# Shaping an antibody Fv against prefoldin subunit beta

A lone phenylalanine is the only aromatic residue in the site considered here, on prefoldin subunit beta from Candidatus Thermoplasmatota. The rest of this mostly helical surface mixes glutamines, aliphatic side chains, lysines and arginines.

The target sequence: MNIDDLPPQVQNQLQQFQQFQQQLQIVAQQRQQIERQLQDTDNALKELEKTEKDTPVFKNVGSILIKKDGSAVKKELEDKKERLEVRQKTMEKQENSLKEKVQELQSSLQQALSGGGAGAGAGGPQAG

The starting Fv: VH: EVTLKESGPALVKPTQTLTLTCTFSGFPFILYNMEMGWIRQPPGKALEWLANIDFNDNKFYNPSLKNRLTISKDTSKNQVVLTMTNMDPVDTATYYCARFFFFGEDVWGQGTMVTVSS VL: DIQMTQSPSSLSASVGDRVTITCLASEDVLVLVAWYQQKPGKAPKLLIYAASNLQSGVPSRFSGSGSGTDYTLTISSLQPEDFATYYCQQRFFPPYTFGGGTKVEIK

Predicted starting complex, target first:
Amino acid sequence: MNIDDLPPQVQNQLQQFQQFQQQLQIVAQQRQQIERQLQDTDNALKELEKTEKDTPVFKNVGSILIKKDGSAVKKELEDKKERLEVRQKTMEKQENSLKEKVQELQSSLQQALSGGGAGAGAGGPQAG
Amino acid sequence: EVTLKESGPALVKPTQTLTLTCTFSGFPFILYNMEMGWIRQPPGKALEWLANIDFNDNKFYNPSLKNRLTISKDTSKNQVVLTMTNMDPVDTATYYCARFFFFGEDVWGQGTMVTVSS
Amino acid sequence: DIQMTQSPSSLSASVGDRVTITCLASEDVLVLVAWYQQKPGKAPKLLIYAASNLQSGVPSRFSGSGSGTDYTLTISSLQPEDFATYYCQQRFFPPYTFGGGTKVEIK
């Protein structure tokens, strides 16, 4: 199929389709990263629950470790988990919405290509 | 054409509650990847994000201000409303309404200056 | 909260100069960084979204790059209308924090 032979409107729809597919891939990667951060946060909370109240803990801040109070770290992790859960819900909704938009463009493109290929040459000029 | 316009009082006394309304036109607030929100800027200082609301009524607040902020929408009036309680002189700022799409196409209102003083 | 450390806080440059502004995120923001231009008394204007994508209507002399925690806005040849304050914002995880701003002034 030669793209240059398609009507300009269909060429624009193909470009939009490719752009939305790229956005969908990025959103899926973001959702997976949020899920990984949620798992890491849960694992840290589970390990923190195994330690005694006054056990010193260290927080990884980039390339350095900073000593922190265990109860303060627990609160930070609980607050982070709550925000990650909200963000996860939002990312899932955005991903689903992008999937729907991609599907709409795909259906529109398939209809344009089927109408162009199936019937356009057979009947139009004769009706004249 | 897409427009956003902030409205509300220019002067508020300490401890009072601020209510700001963003009235928008030129687009329906029904798209899944659209959020509307509020940003403020004290004179001569950096931008500070306050709150967002999406089409499905999910609400996101700046944690440092969470207990003071409420965001809501009324799609029948094309409005997004921010309420901020217990105002203080440090809250003196220009308050912006903005529309955010998932990837770009932001639209900002012109902003409204709110001064908090006795 | 994700901190956005923007540098420099100000710079002086001449028309035609190449200007580079840096934002450092305190954690990975997955390229979800926006760059804004703001002129006195006006609302911010989006220049770049998702680290490297030029917003429609923005001149091509503006470009963005970066990944992970390190992000850069570049103006390849500064024009008179580019003297303004520039902000980065991470849009990965709320609060959607802004950098402290970079004021670009005439030398």

All structures and binding effects described here are computed, and none is measured at the bench. Antibody residues carry H: for the heavy chain or L: for the light chain, while target residues have no prefix. Numbering runs sequentially along each chain and follows no antibody scheme. Each design is built on the best so far, called the incumbent, and compared with it.

## Design 1: H:Y32F + L:L32N + L:F93R

Predicted affinity with these three mutations declines from that of the starting Fv. They remove a hydroxyl in CDR-H1, replace a hydrophobic side chain with an amide in CDR-L1, and trade a ring for a positive charge in CDR-L3. Neither Fv can be placed reliably on the target, so contacts cannot explain the decline.

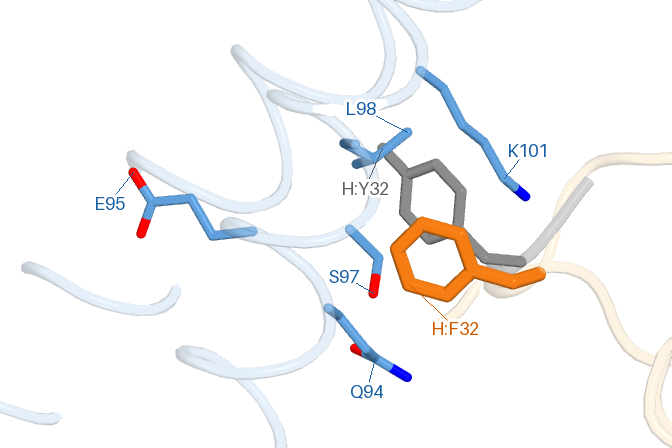
H:Y32F near Q94, S97, L98 and K101, with the old binder laid onto the new pose, the old side chain gray, the new one orange and target residues blue. Only one of the repeated predictions is pictured each time, with dashes for its possible hydrogen bonds; some don't hold up in repeat predictions, and the text doesn't count them.

## Design 2: L:L30M

The predicted binding outlook for L:L30M is negative. Methionine keeps this CDR-L1 position hydrophobic but is longer and more flexible than leucine. The branched shape may matter, although there is no dependable pose to confirm it.

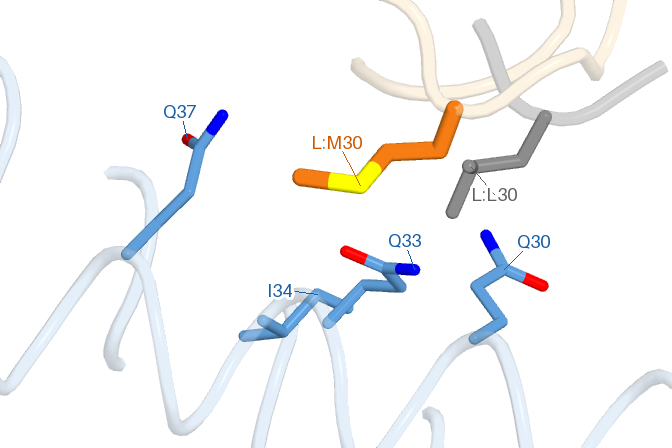
L:L30M beside target Q30, Q33, I34 and Q37.

## Design 3: H:Y32S + H:F102P + L:F93Y

This combination reads as a loss in predicted affinity. It removes aromatic rings from CDR-H1 and CDR-H3 and adds a hydroxyl in CDR-L3. The binding geometry remains uncertain, and no single mutation can take the blame.

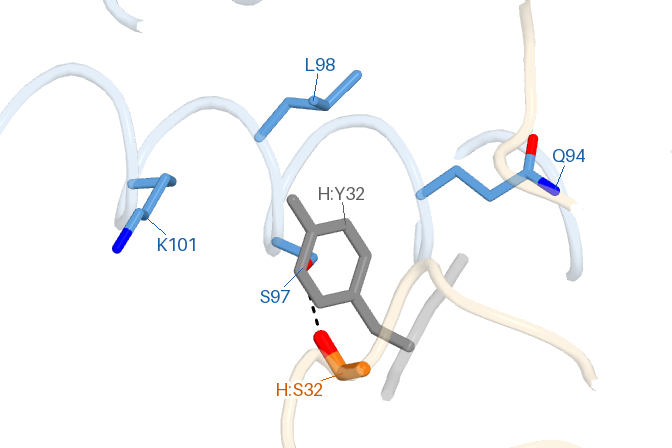
H:Y32S with target Q94, S97, L98 and K101.

## Design 4: H:F102P

Given H:F102P alone, modelled binding drops. Proline removes a large ring and restricts the CDR-H3 backbone. Either change could be costly in the starting sequence, but without a settled pose the cause stays open.

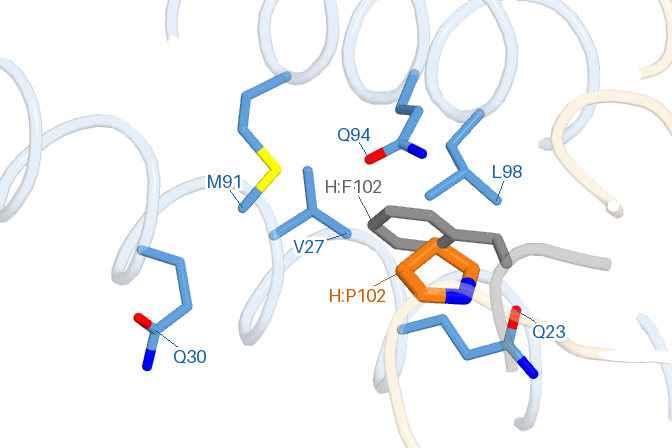
H:F102P among target Q23, V27, Q30, M91, Q94 and L98.

## Design 5: L:R91Y

Versus the incumbent, L:R91Y is predicted to bind about equally well. Exchanging a charge for an aromatic ring with so little effect suggests that this CDR-L3 side chain matters little here. Placement is still unresolved, and arginine stays.

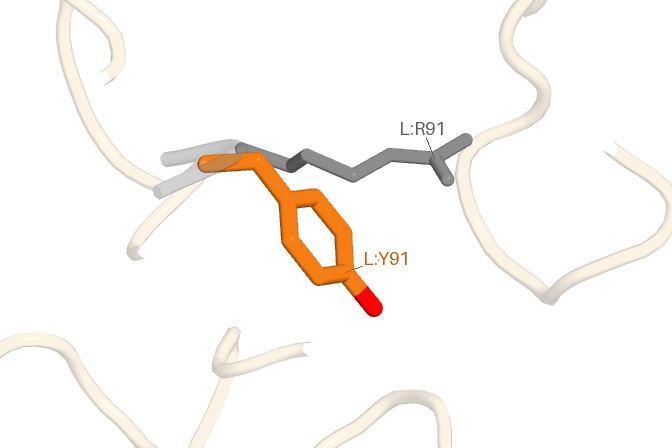
L:R91Y, with no target residue near enough to draw.

## Design 6: H:Y32S + H:F60Y + H:F102P

Computed affinity for this trio falls below the incumbent's. The heavy-chain mutations of design 3 return, now with an added hydroxyl in CDR-H2. There are no trustworthy contacts to compare, though design 4 suggests that the proline may contribute to the loss.

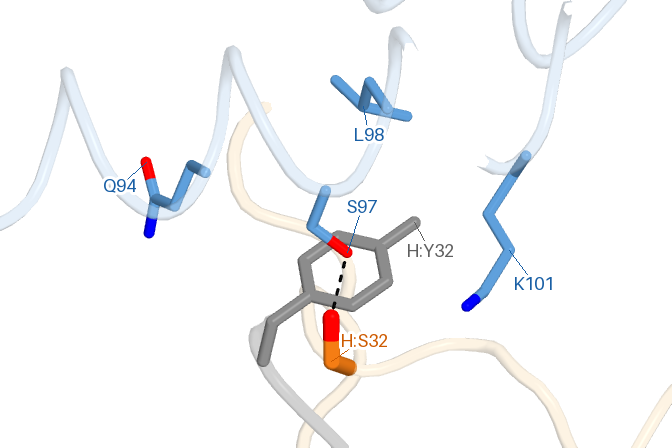
H:Y32S near target Q94, S97, L98 and K101.

## Design 7: L:L30D

For L:L30D, the modelled binding outlook is unfavorable. Aspartate puts a short, charged side chain in place of leucine. Lost hydrophobic surface is a plausible cause, but the pose is too uncertain to show it.

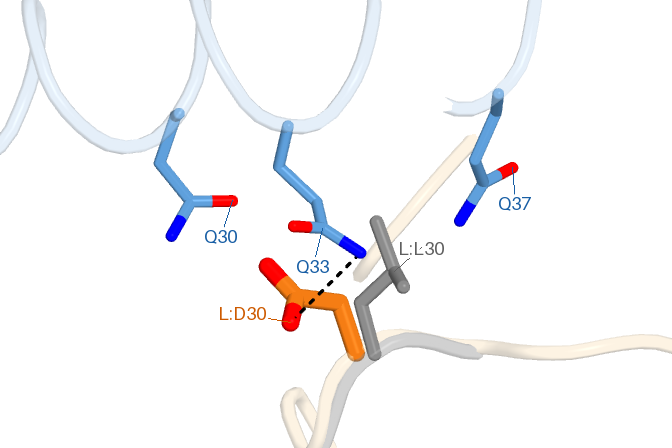
L:L30D near Q30, Q33 and Q37, with the old binder laid onto the new pose.

## Design 8: L:L30K

The prediction for L:L30K is a loss in affinity, again without a reliable pose. Both charges and methionine now fare worse than leucine, suggesting a preference for its shape as well as its hydrophobicity. The starting Fv remains the incumbent.

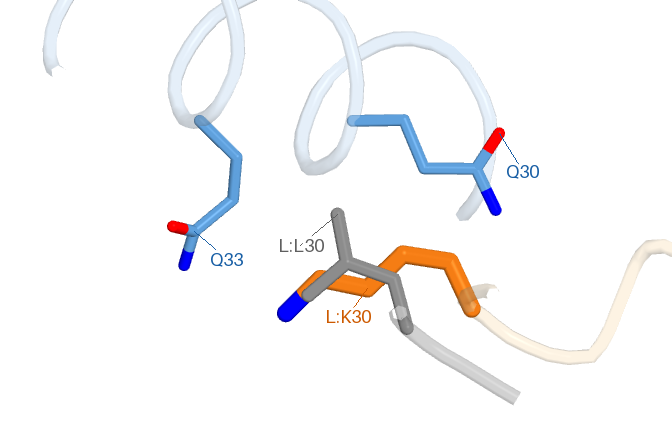
L:L30K beside target Q30 and Q33.

## Design 9: H:F102P + L:F92L + L:F93Y

With these three mutations, predicted binding rises sharply, and all are carried forward. A credible pose now emerges. In CDR-H3, H:P102 rests against V27 and M91 and forms a backbone hydrogen bond to Q30. In CDR-L3, L:L92 meets L84 and makes a backbone hydrogen bond to R87, while L:Y93 lies along K80, R83 and L84.

Leucine suits a hydrophobic neighbor, and tyrosine can cover the carbon stems of lysine and arginine while tolerating their charged tips. Yet the proline loses on its own, and also alongside L:F93Y in design 3. L:F92L is the new ingredient but is not tested alone, so the gain belongs to the set. Perhaps the two loops fit only when reshaped together.

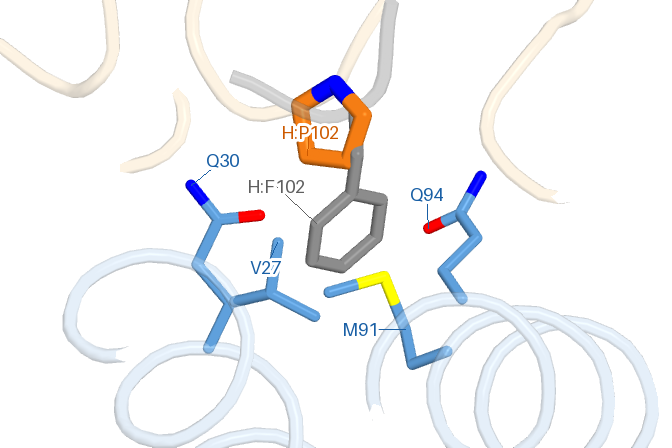
H:F102P near V27, Q30, M91 and Q94, with the old binder laid onto the new pose.

## Design 10: L:V31N

Against the new incumbent, L:V31N is expected to bind better, and it is kept. Neither valine nor asparagine at this CDR-L1 position touches the target consistently, so contacts do not explain the gain. A polar side chain may suit the loop's conformation or its exposure to water.

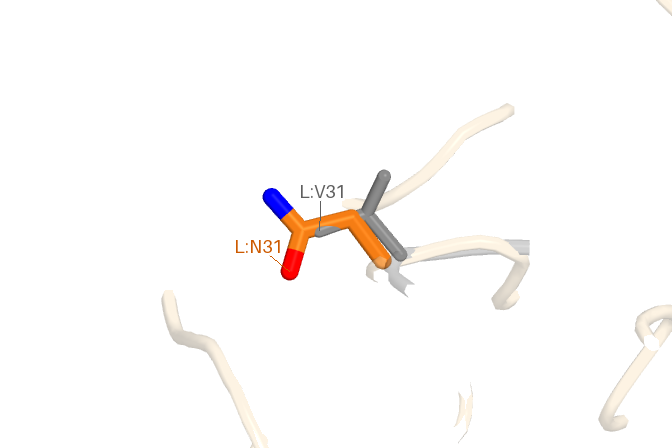
L:V31N, with no target residue within drawing distance.

## Design 11: H:F103L

Predicted affinity with H:F103L declines steeply. In the incumbent, this CDR-H3 phenylalanine presses against Q23, I26 and V27. With leucine, the Fv no longer has a well-defined position on the target. Hydrophobicity alone seems insufficient, and this stretch of helix probably needs the broad, flat ring. Phenylalanine stays.

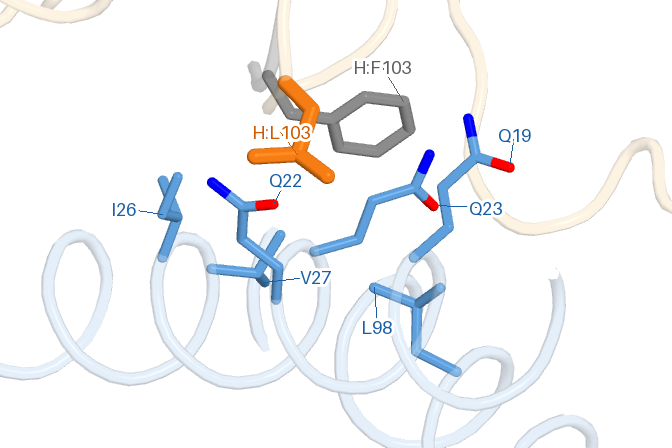
H:F103L with target residues including Q23, I26 and V27.

## Design 12: L:E27A

The computed binding outlook for L:E27A is neutral. Alanine removes a CDR-L1 salt bridge to K80, and L:Y93 also loses touch with that lysine. Meanwhile, L:L30 moves from Q33 to I34, which L:L92 now reaches too. The new packing may offset the loss, or the salt bridge may be worth little, as is common on wet surfaces. The incumbent keeps its glutamate.

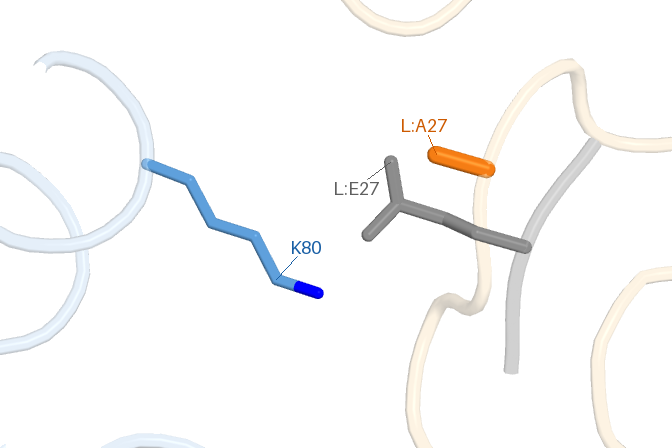
L:E27A beside target K80.

## Design 13: H:Y32G + H:F55G + H:N56D

This set reads as a loss in modelled affinity and is not kept. Glycine removes the glancing contact of H:Y32 with K101. In CDR-H2, H:F55 and H:N56 both lean on K93 beforehand. Afterward, H:G55 has no lasting contact and H:D56 forms a salt bridge with K93. Elsewhere, L:Y93 loses K80. The new charge pair apparently fails to repay the lost packing, or the flexibility that two glycines add.

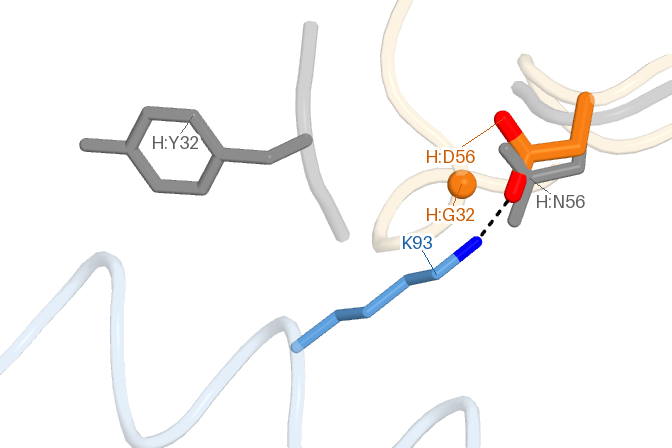
H:Y32G and H:N56D with K93, the old binder laid onto the new pose.

## Design 14: H:Y32G + H:N33F + H:F55S

Given these mutations, computed binding rises, and the design becomes the incumbent. In CDR-H1, H:N33 engages only Q94, through packing and a backbone hydrogen bond. Its replacement, H:F33, nestles among F20, Q94, S97 and L98. Both H:G32 and H:F33 make backbone hydrogen bonds to S97, while H:S55 gives up the contact with K93.

The pose also shifts. H:L31 reaches K101, H:F101 meets F20, and H:F103 gains a backbone hydrogen bond to Q23. In exchange, H:E35 loses its salt bridge to R87, and H:P102 loses both M91 and its hydrogen bond to Q30.

Design 13 also removes the rings of H:Y32 and H:F55, yet loses. That makes the new ring against F20 and L98 an attractive explanation, but no variant separates it from its companions.

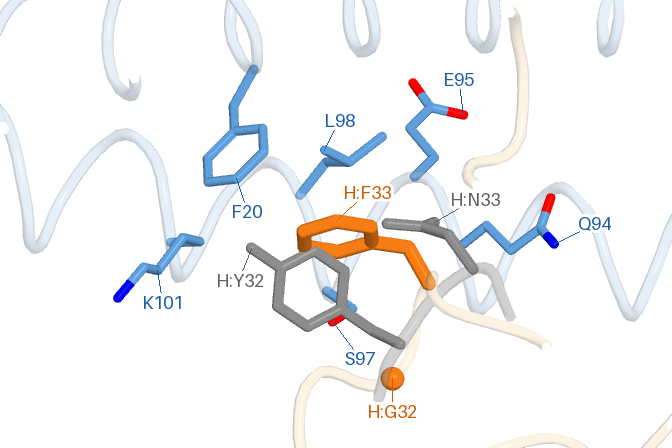
H:N33F and H:Y32G among target F20, Q94, S97, L98 and K101.

## Design 15: H:F101H + H:F103R + L:Y49T

Versus the incumbent, this design is predicted to bind far worse and is set aside. Beforehand, H:F101 contacts F20, H:F103 covers I26, V27 and Q30, and framework residue L:Y49 grazes Q22 and I26. Afterward, no reliable pose remains. Polar and charged replacements probably suit this largely hydrophobic patch poorly. Design 11 points to the loss of H:F103 as one likely cause.

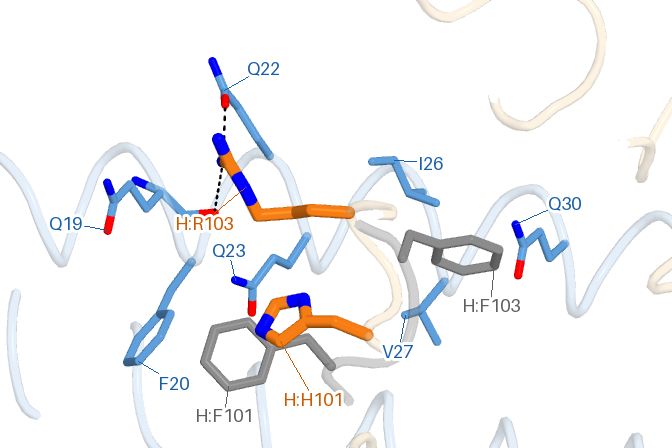
H:F103R and H:F101H near target F20, Q23, I26, V27 and Q30.

## Design 16: H:F101V + L:Q55A + L:L92F

Expected affinity for this combination falls far below the incumbent's, so none of it is kept. H:V101 fails to reach F20, and the mutated CDR-L2 position has no stable contact before or after. L:F92 sits against L84 and R87 but lacks leucine's contact with I34 and its backbone hydrogen bond to R87.

Elsewhere, H:L31 loses K101, H:P102 loses V27, and L:E27 replaces L:D1 in a salt bridge with R83. A new hydrogen bond from L:D28 to Q37 and new packing of L:L32 on R87 do not compensate. The result fits the preference for L:L92 suggested by design 9, although shrinking H:F101 could matter as much.

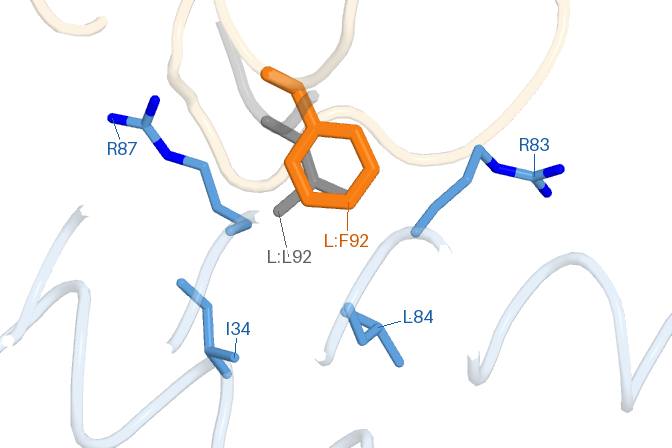
L:L92F with target I34, R83, L84 and R87.

## What this target wants from a binder

Design 14 is the best overall and is predicted to bind far better than the start. It carries H:Y32G + H:N33F + H:F55S + H:F102P + L:V31N + L:F92L + L:F93Y, and its interface is modelled with moderate confidence.

The final Fv: VH: EVTLKESGPALVKPTQTLTLTCTFSGFPFILGFMEMGWIRQPPGKALEWLANIDSNDNKFYNPSLKNRLTISKDTSKNQVVLTMTNMDPVDTATYYCARFFPFGEDVWGQGTMVTVSS VL: DIQMTQSPSSLSASVGDRVTITCLASEDVLNLVAWYQQKPGKAPKLLIYAASNLQSGVPSRFSGSGSGTDYTLTISSLQPEDFATYYCQQRLYPPYTFGGGTKVEIK

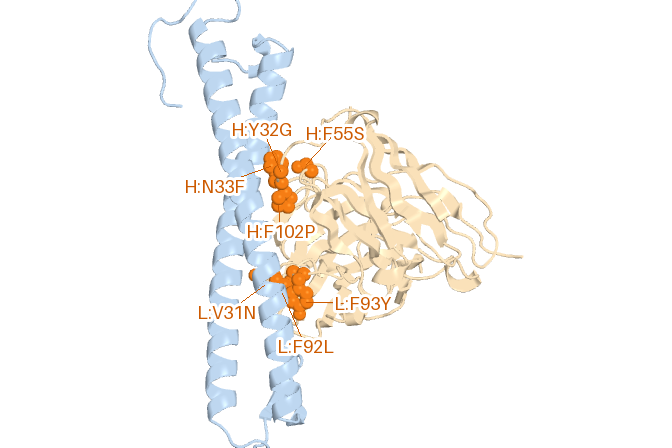
The whole final complex, with the target pale blue, the binder pale orange and side chains that differ from the start as orange spheres.

On the heavy chain, the predictions favor aromatic rings over the target's hydrophobic patches: H:F33 and H:F101 around F20, and H:F103 across I26 and V27. The evidence is clearest for H:F103, where even leucine is very costly. H:G32 and H:F33 add backbone hydrogen bonds to S97.

On the light chain, they favor leucines, with L:L30 against I34 and L:L92 between I34 and L84, alongside L:Y93 on R83 and L84. Backbone hydrogen bonds link CDR-L3 to R83 and R87. H:P102 gains only in company with both L:L92 and L:Y93, and L:N31 is preferred despite having no steady contact.

The predictions argue against charge or methionine in place of L:L30, and against combinations that put smaller or polar residues in place of H:F101 or H:F103. They give little reason to chase salt bridges, since removing one changes little and adding one does not rescue a design that loses packing. Above all, they favor hydrophobic side chains whose size and shape match the helices.